# Side-chain replacements in a nanobody designed against a Spo0A C-terminal domain-containing protein

The target was a sporulation initiation factor Spo0A C-terminal domain-containing protein from Bacillota, possibly represented here by a single domain.

Target sequence: MDTAKAKKALKKLAKQKGISERAVRQEIEIAIQEAMKSPDPQAQAFWKSIPHKGEQPTPEEVITYIADMVKE

Starting nanobody (VHH) sequence: QVQLVESGGGVVQAGGSLRLSCAASGSTDRILRYAWYRQAPGNVRRLVAAIVPAVGFTNYEDSVRGRFTISRDNAENTVSLQMNSLKPEDTAIYYCNVRRLGSTSGRVQDSWGQGTQVTVSS

Predicted starting complex, target first:
């Protein structure tokens, strides 16, 4: 939720994928748009599972969630 | 409920390769993450690799990075672990894990396979 936590998560994801932080952010923004349109049940469940304060997750919330999901 | 069936374990010489597979069945619509864990004798179960299919992000334990590849077959609800350049230190029971969103509670729930033995001889 804080930009500092999201920034750390973004850096970690970029290292994991071997691409820039900008590219990771762009991929996530595209993935959010596609998930909102997708009839795929797993995509819908993923979207529903993301903790968020507003009506829908922010990019920062999504980034943090993804990083936590893959690190355990 | 999700049922997990692992396959592909066995005995291989150091430097060799194995491919593990895990087929998920049952309530697969709410799977959020597939993962492989391993447990060596006398040690705790540890994460080897994870994949979040909705966004395609992966993570690997440092000791296997560059040697192991996790992948998911979208059509089959099957996750695989390609293990190359195997070392005796990779000897362990390998477990498939899925994390799913609970249908009624909204809580995240884990399911585990029975495990498949990988033995790397020198």
């Amino acid at each position: 939720m804080d930009t500092a936590k999201a920034k750390k998560a973004l850096k970690k994801l970029a290292k994991q994928k071997g691409i820039s932080e900008r590219a990771v952010r762009q991929e996530i923004e595209i993935a959010i748009q596609e998930a909102m349109k997708s009839p795929d049940p797993q995509a819908q469940a993923f979207w529903k599972s993301i903790p968020h304060k507003g009506e829908q997750p922010t990019p920062e919330e999504v980034i943090t969630y993804i990083a936590d999901m893959v690190k355990e | 409920q999700v049922q997990l069936v692992e396959s592909g374990g066995g005995v291989v010489q150091a430097g060799g390769s194995l491919r593990l597979s895990c087929a998920a069945s049952g309530s697969t619509d709410r799977i959020l993450r597939y993962a492989w864990y391993r447990q060596a004798p006398g040690n705790v179960r540890r994460l080897v690799a994870a994949i979040v299919p909705a966004v395609g992000f992966t993570n690997y334990e440092d000791s296997v990075r560059g040697r192991f590849t996790i992948s998911r077959d979208n059509a089959e609800n099957t996750v695989s672990l390609q293990m190359n350049s195997l070392k005796p230190e990779d000897t362990a029971i390998y477990y498939c894990n899925v994390r799913r969103l609970g249908s009624t509670s909204g809580r995240v729930q884990d399911s585990w396979g029975q495990g498949t033995q990988v033995t790397v001889s020198s």

The site was mostly helical and centered on target residues 40–49 and 65–72. In the starting model, the binder's CDR1 loop lay against target P41, Q42 and A45, CDR2 covered the hydrophobic target residues F46, I66, M69 and V70, and CDR3 reached target K48, S49 and E72. Numbering is sequential along each chain and follows no antibody scheme.

All structures and all effects on binding came from computation, and none was measured. Each trial was made on, and compared with, the best design so far, called the incumbent.

## The hydrophobic patch and its rim

Trial 1 made the replacements L32I+V52F. Binder L32 in CDR1 had touched target A45, F46, S49 and M69, and binder V52 in CDR2 had shared F46 and M69. The pair was predicted to be harmless, but without a gain it was not kept. Binder I32 lost target S49, while binder F52 exchanged target F46 for I66 and V70. Binder V55 gave up target I66, so the larger ring may simply have redistributed the packing.

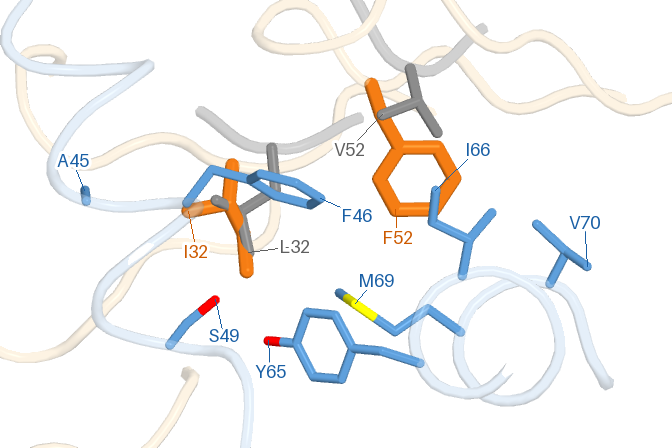
L32I+V52F near target F46, I66, M69 and V70, with old side chains in gray, new ones in orange and target residues in blue. These views use one predicted model apiece and draw its polar contacts as dashes; a bond that most other predictions lack is treated as absent in the text.

Trial 2 tested N59Y in CDR2, where the asparagine had hydrogen-bonded to target Q16 and the backbone of target V70. Predicted binding was about the same, and the incumbent stayed. The tyrosine rested against both residues without those bonds, and binder L47 gained contact with target V70. Added packing may have offset the lost polar interactions.

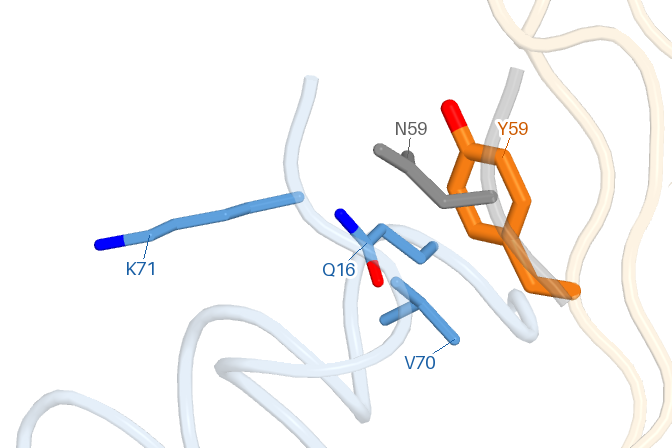
N59Y beside target Q16, V70 and K71.

## The polar flanks under CDR1 and CDR3

Trial 3 introduced T28Y at a CDR1 position that had formed a backbone hydrogen bond with target Q42. The modelled interface deteriorated, and the replacement was dropped. The tyrosine only grazed Q42, and binder framework residue R72 also lost its hydrogen bond to that glutamine. A bulky ring probably disturbed the placement of the loop's backbone.

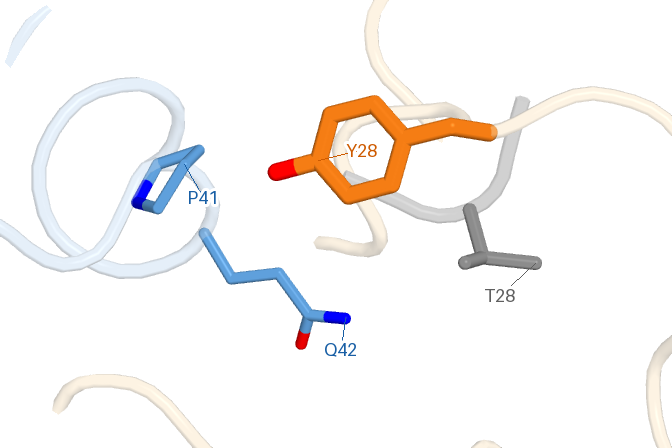
T28Y next to target P41 and Q42.

Trial 4, T28S+R99H, changed the same threonine together with binder R99 in CDR3, which had lain against target M69 and formed a salt bridge with target E72. Predicted binding was far weaker, and the incumbent stood. The variant could not be placed reliably on the target, so its contacts were unknown. Histidine is shorter than arginine and mostly uncharged, which may have mattered, but the serine could also have contributed.

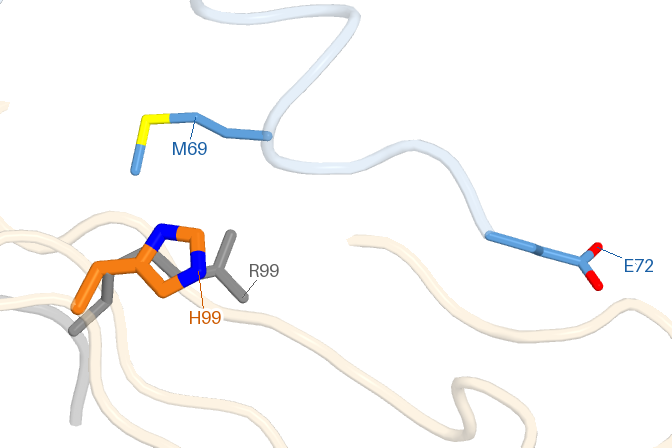
R99H with target M69 and E72.

Trial 5 combined Y34G+L101Y. Binder Y34 in CDR1 had only brushed target Q42, and binder L101 in CDR3 had rested on target K48 and S49. The combination was computed to be unfavorable and was discarded. Binder Y101 kept the leucine's contacts and added target A45, but CDR1 rearranged: binder T28 and D29 lost their backbone bonds to target Q42, which met binder R30 and I31 instead. Removing the ring at position 34 may have deprived the loop of support.

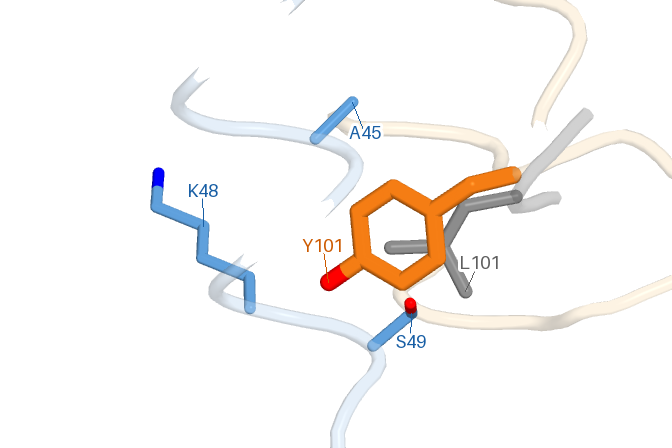
L101Y against target A45, K48 and S49.

## CDR1 and CDR2 around target F46, I66 and M69

Trial 6 made F57V+D110A. Binder F57 in CDR2 had reached target L13, K17, V24, I28 and I66, whereas binder D110 in CDR3 had no persistent contact. The pair was predicted to improve binding and became the incumbent. Binder V57 touched only target I66, and binder A110 remained off the interface. The shrunken footprint did not itself explain the gain. A smaller side chain may have let CDR2 settle on the main patch, although removal of the aspartate's charge could also have helped.

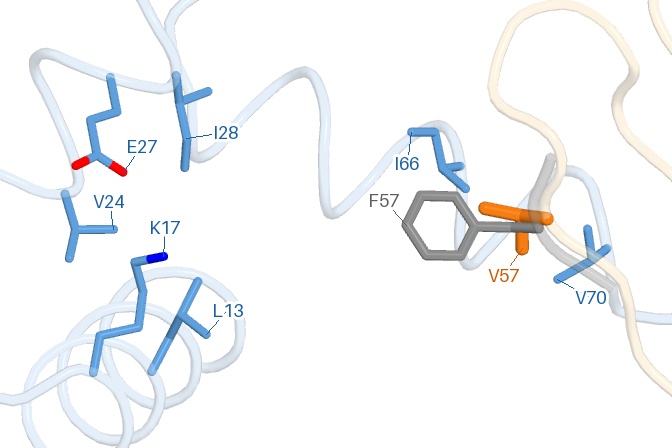
F57V among target L13, K17, V24, I28 and I66.

Trial 7 tested R33G+A54P. In the new incumbent, binder R33 in CDR1 lay along target M69 and hydrogen-bonded to its backbone, while binder A54 in CDR2 touched target A43 and F46. The pair was predicted to be severely harmful and was rejected. No dependable binding arrangement emerged. Glycine loosens a backbone and proline restricts it, so either could have distorted a loop at the center of the interface.

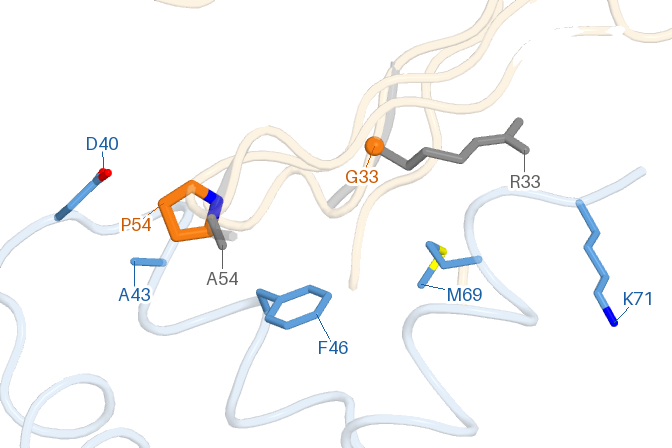
R33G+A54P laid onto the earlier design's pose, near target A43, F46 and M69.

Trial 8 applied L32I alone, where the leucine still touched target A45, F46, S49 and M69. Predicted binding was stronger, and the replacement joined the incumbent. The isoleucine again lost target S49, but binder V55 gained target F46 and binder V57 gained target V70. Branching nearer the backbone may have allowed CDR2 to fit more closely. In trial 1, either V52F or the different background could have masked this benefit.

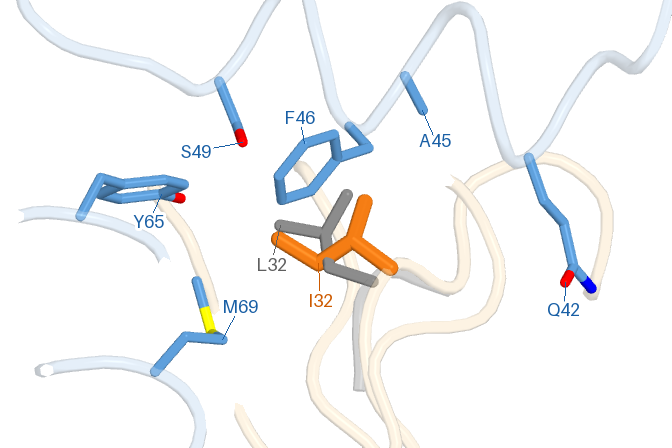
L32I with target A45, F46, S49 and M69.

Trial 9 introduced A50I+N59D in CDR2. Both original residues had touched target V70, and the asparagine had also bonded to its backbone. The changes were predicted to impair binding and were not retained. Both new side chains met V70, but the hydrogen bond disappeared, and binder L47, V57 and R99 lost contact with target K71, V70 and M69, respectively. Because N59Y had shed that bond harmlessly, crowding by isoleucine or a charge beside a hydrophobic surface seemed likelier causes.

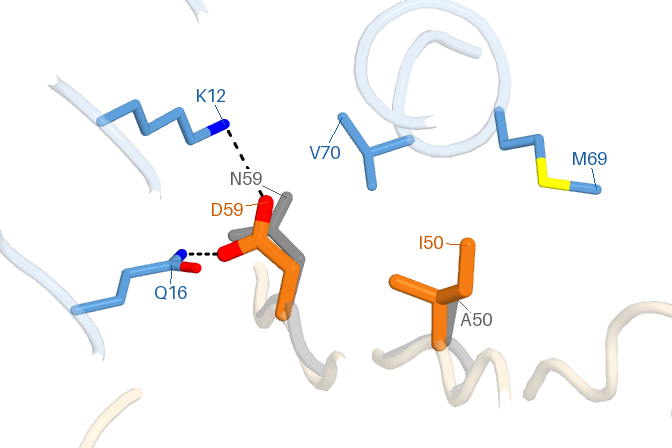
A50I+N59D near target Q16, M69 and V70, with the old binder laid onto the new pose.

## The perimeter of the site

Trial 10 paired D29L+L101Y. Binder D29 in CDR1 had touched target P41 and shared a backbone-to-backbone hydrogen bond with target Q42, and binder L101 had covered target A45, K48 and S49. Predicted binding was weaker, leaving the incumbent in place. The tyrosine preserved the contacts at position 101, but binder L29 scarcely reached its target neighbors. Binder Y34 lost a hydrogen bond to target Q42, and binder A54 separated from target A43. This pattern pointed to a displaced CDR1, without isolating D29L as the cause.

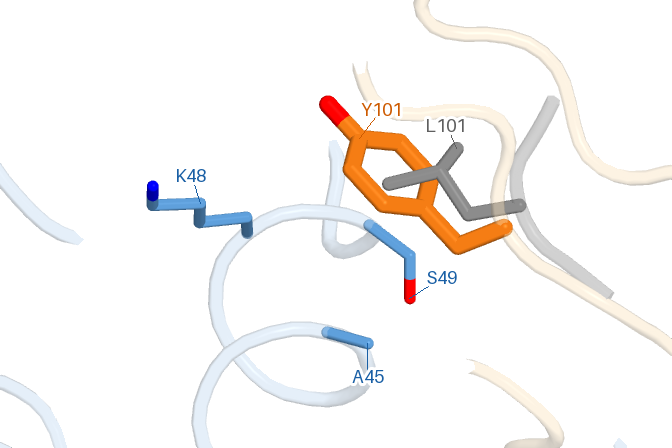
L101Y beside target A45, K48 and S49.

Trial 11, T28Q+R99G, altered the binder threonine bonded to target Q42 and the binder arginine that engaged target M69 and E72. The pair was computed to be unfavorable and was set aside. Binder Q28 retained the backbone bond, whereas binder G99 made no lasting contact and binder R30 left target A45. Loss of the long side chain at position 99 was the more plausible explanation.

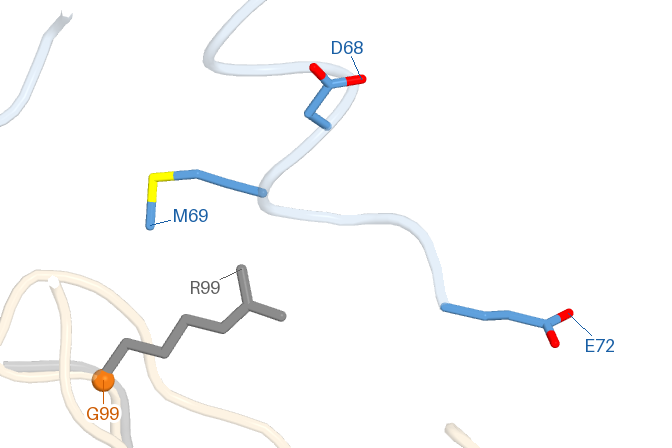
R99G near target D68, M69 and E72.

Trial 12 made V57L in CDR2, where the valine had sat against target I66 and V70. The modelled interface deteriorated, so valine was retained. Leucine reached the same residues, but binder R99 lost contact with target M69. The position appeared to favor a compact side chain, with even one extra carbon perhaps shifting how the binder sat.

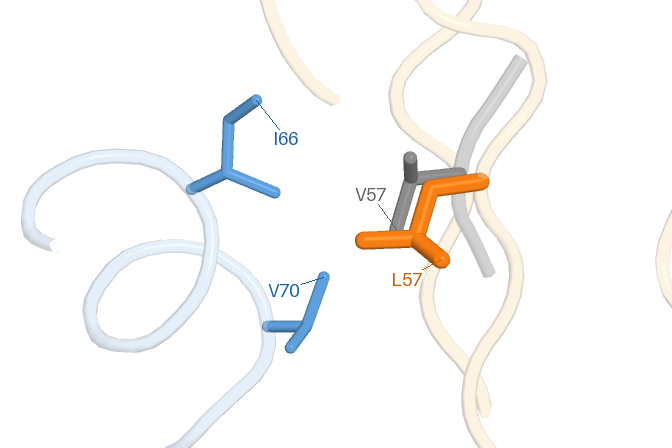
V57L against target I66 and V70.

Trial 13 combined R33S+L101Y. Binder R33 had both touched target M69 and bonded to its backbone, and binder L101 had lain on target A45, K48 and S49. Predicted binding was essentially unchanged, and the incumbent stayed. The serine touched M69 without the hydrogen bond, and the tyrosine kept the leucine's partners. Elsewhere, binder V57 left target V70, and binder R30 no longer sat near the like-charged target K48. Unless opposing effects cancelled, L101Y was tolerated, which cast further suspicion on Y34G and D29L in the earlier pairs.

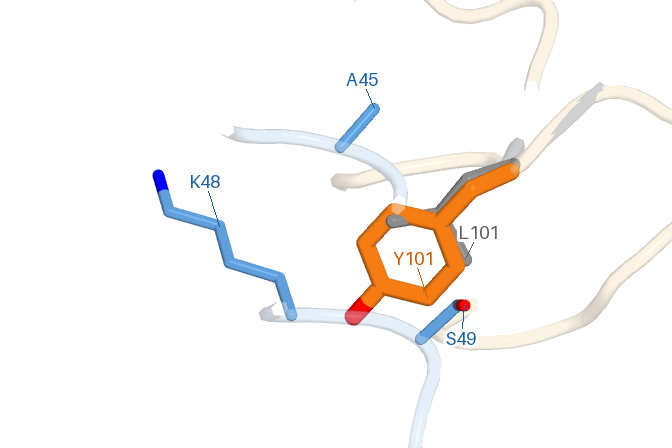
L101Y with target A45, K48 and S49.

Trial 14 tested R30N+R99K. Binder R30 in CDR1 had touched target A45 while holding its positive charge near target K48, and binder R99 had contacted target M69 and formed the salt bridge with target E72. The pair was predicted to be helpful and was carried forward. Binder N30 only skimmed A45, binder K99 kept M69 and hydrogen-bonded to the backbone of E72, and binder I31 gained contact with target Q42. Relief of charge repulsion was a plausible reason, though the lysine's contribution could not be separated from it.

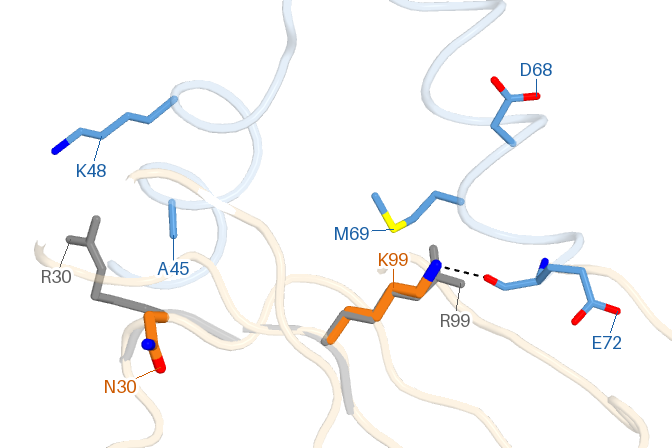
R30N+R99K near target A45, K48, M69 and E72.

## Contacts at target W47 and Q42

Trial 15 introduced V55W in CDR2, where the valine had nestled against target F46, W47 and I66. The replacement was computed to be strongly unfavorable and was rejected. The tryptophan lost W47 and spread over target I28, A31, I32, F46, V62 and I66, while binder V57 reached target L13 and binder T58 formed a backbone bond with target Q16. The large ring probably pushed CDR2 toward the target's N-terminal portion, giving broader contact but a poorer fit.

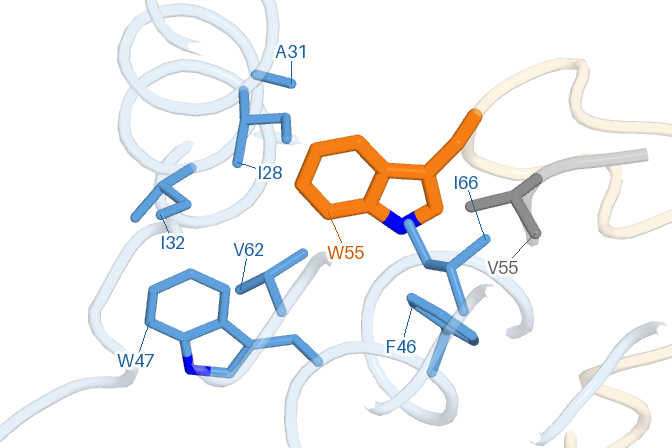
V55W among target I28, A31, I32, F46, W47, V62 and I66.

Trial 16 made T28I at the CDR1 position whose backbone bonded to target Q42. It was predicted to be harmless but offered no advantage, so threonine stayed. The bond persisted with isoleucine, as it had with glutamine, suggesting that backbone placement mattered more here than the threonine's hydroxyl group.

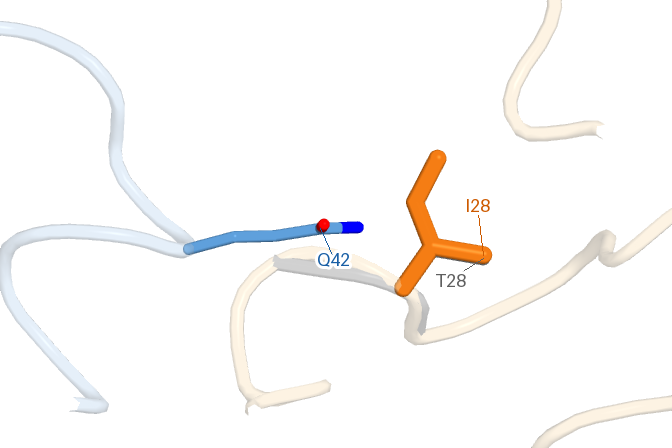
T28I beside target Q42.

## The interface as a whole

The best design was the incumbent from trial 14, carrying R30N+L32I+F57V+R99K+D110A. Its predicted binding was far stronger than that of the starting nanobody, and its interface was modelled with confidence.

Final sequence: QVQLVESGGGVVQAGGSLRLSCAASGSTDNIIRYAWYRQAPGNVRRLVAAIVPAVGVTNYEDSVRGRFTISRDNAENTVSLQMNSLKPEDTAIYYCNVKRLGSTSGRVQASWGQGTQVTVSS

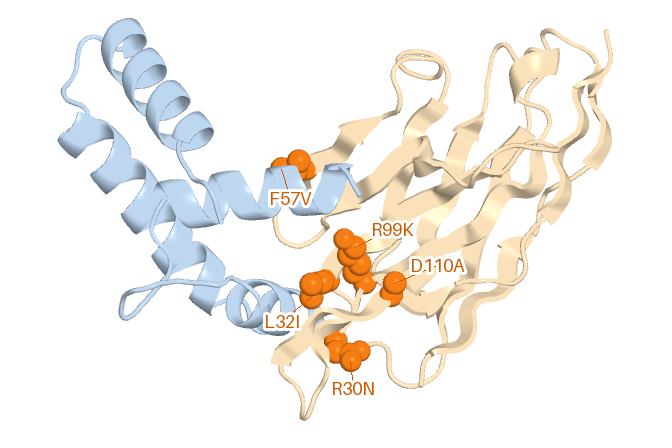
The final complex, with the target in pale blue, the binder in pale orange and side chains that differ from the start as orange spheres.

The predictions favored compact aliphatic side chains over the patch formed by target F46, I66, M69 and V70. Isoleucine outperformed leucine at binder position 32, as did valine at position 57, and binder A50, V52, A54 and V55 completed the surface. On one flank, the favored designs held target Q42 through the backbone of binder T28 and D29, supported by binder Y34 and N77. On the other, they placed a long, positively charged residue at binder position 99 by target M69 and E72, although a salt bridge was not required. A neutral residue at binder position 30, near target K48, was favored in combination with that lysine.

The predictions argued against tryptophan at binder position 55 and tyrosine at 28. With less certainty, because they were tested in pairs, they also disfavored glycine at 33, 34 or 99, histidine at 99, proline at 54, leucine at 29, and A50I+N59D. Overall, they favored a close fit to the central patch with undisturbed loops over a wider spread of contacts.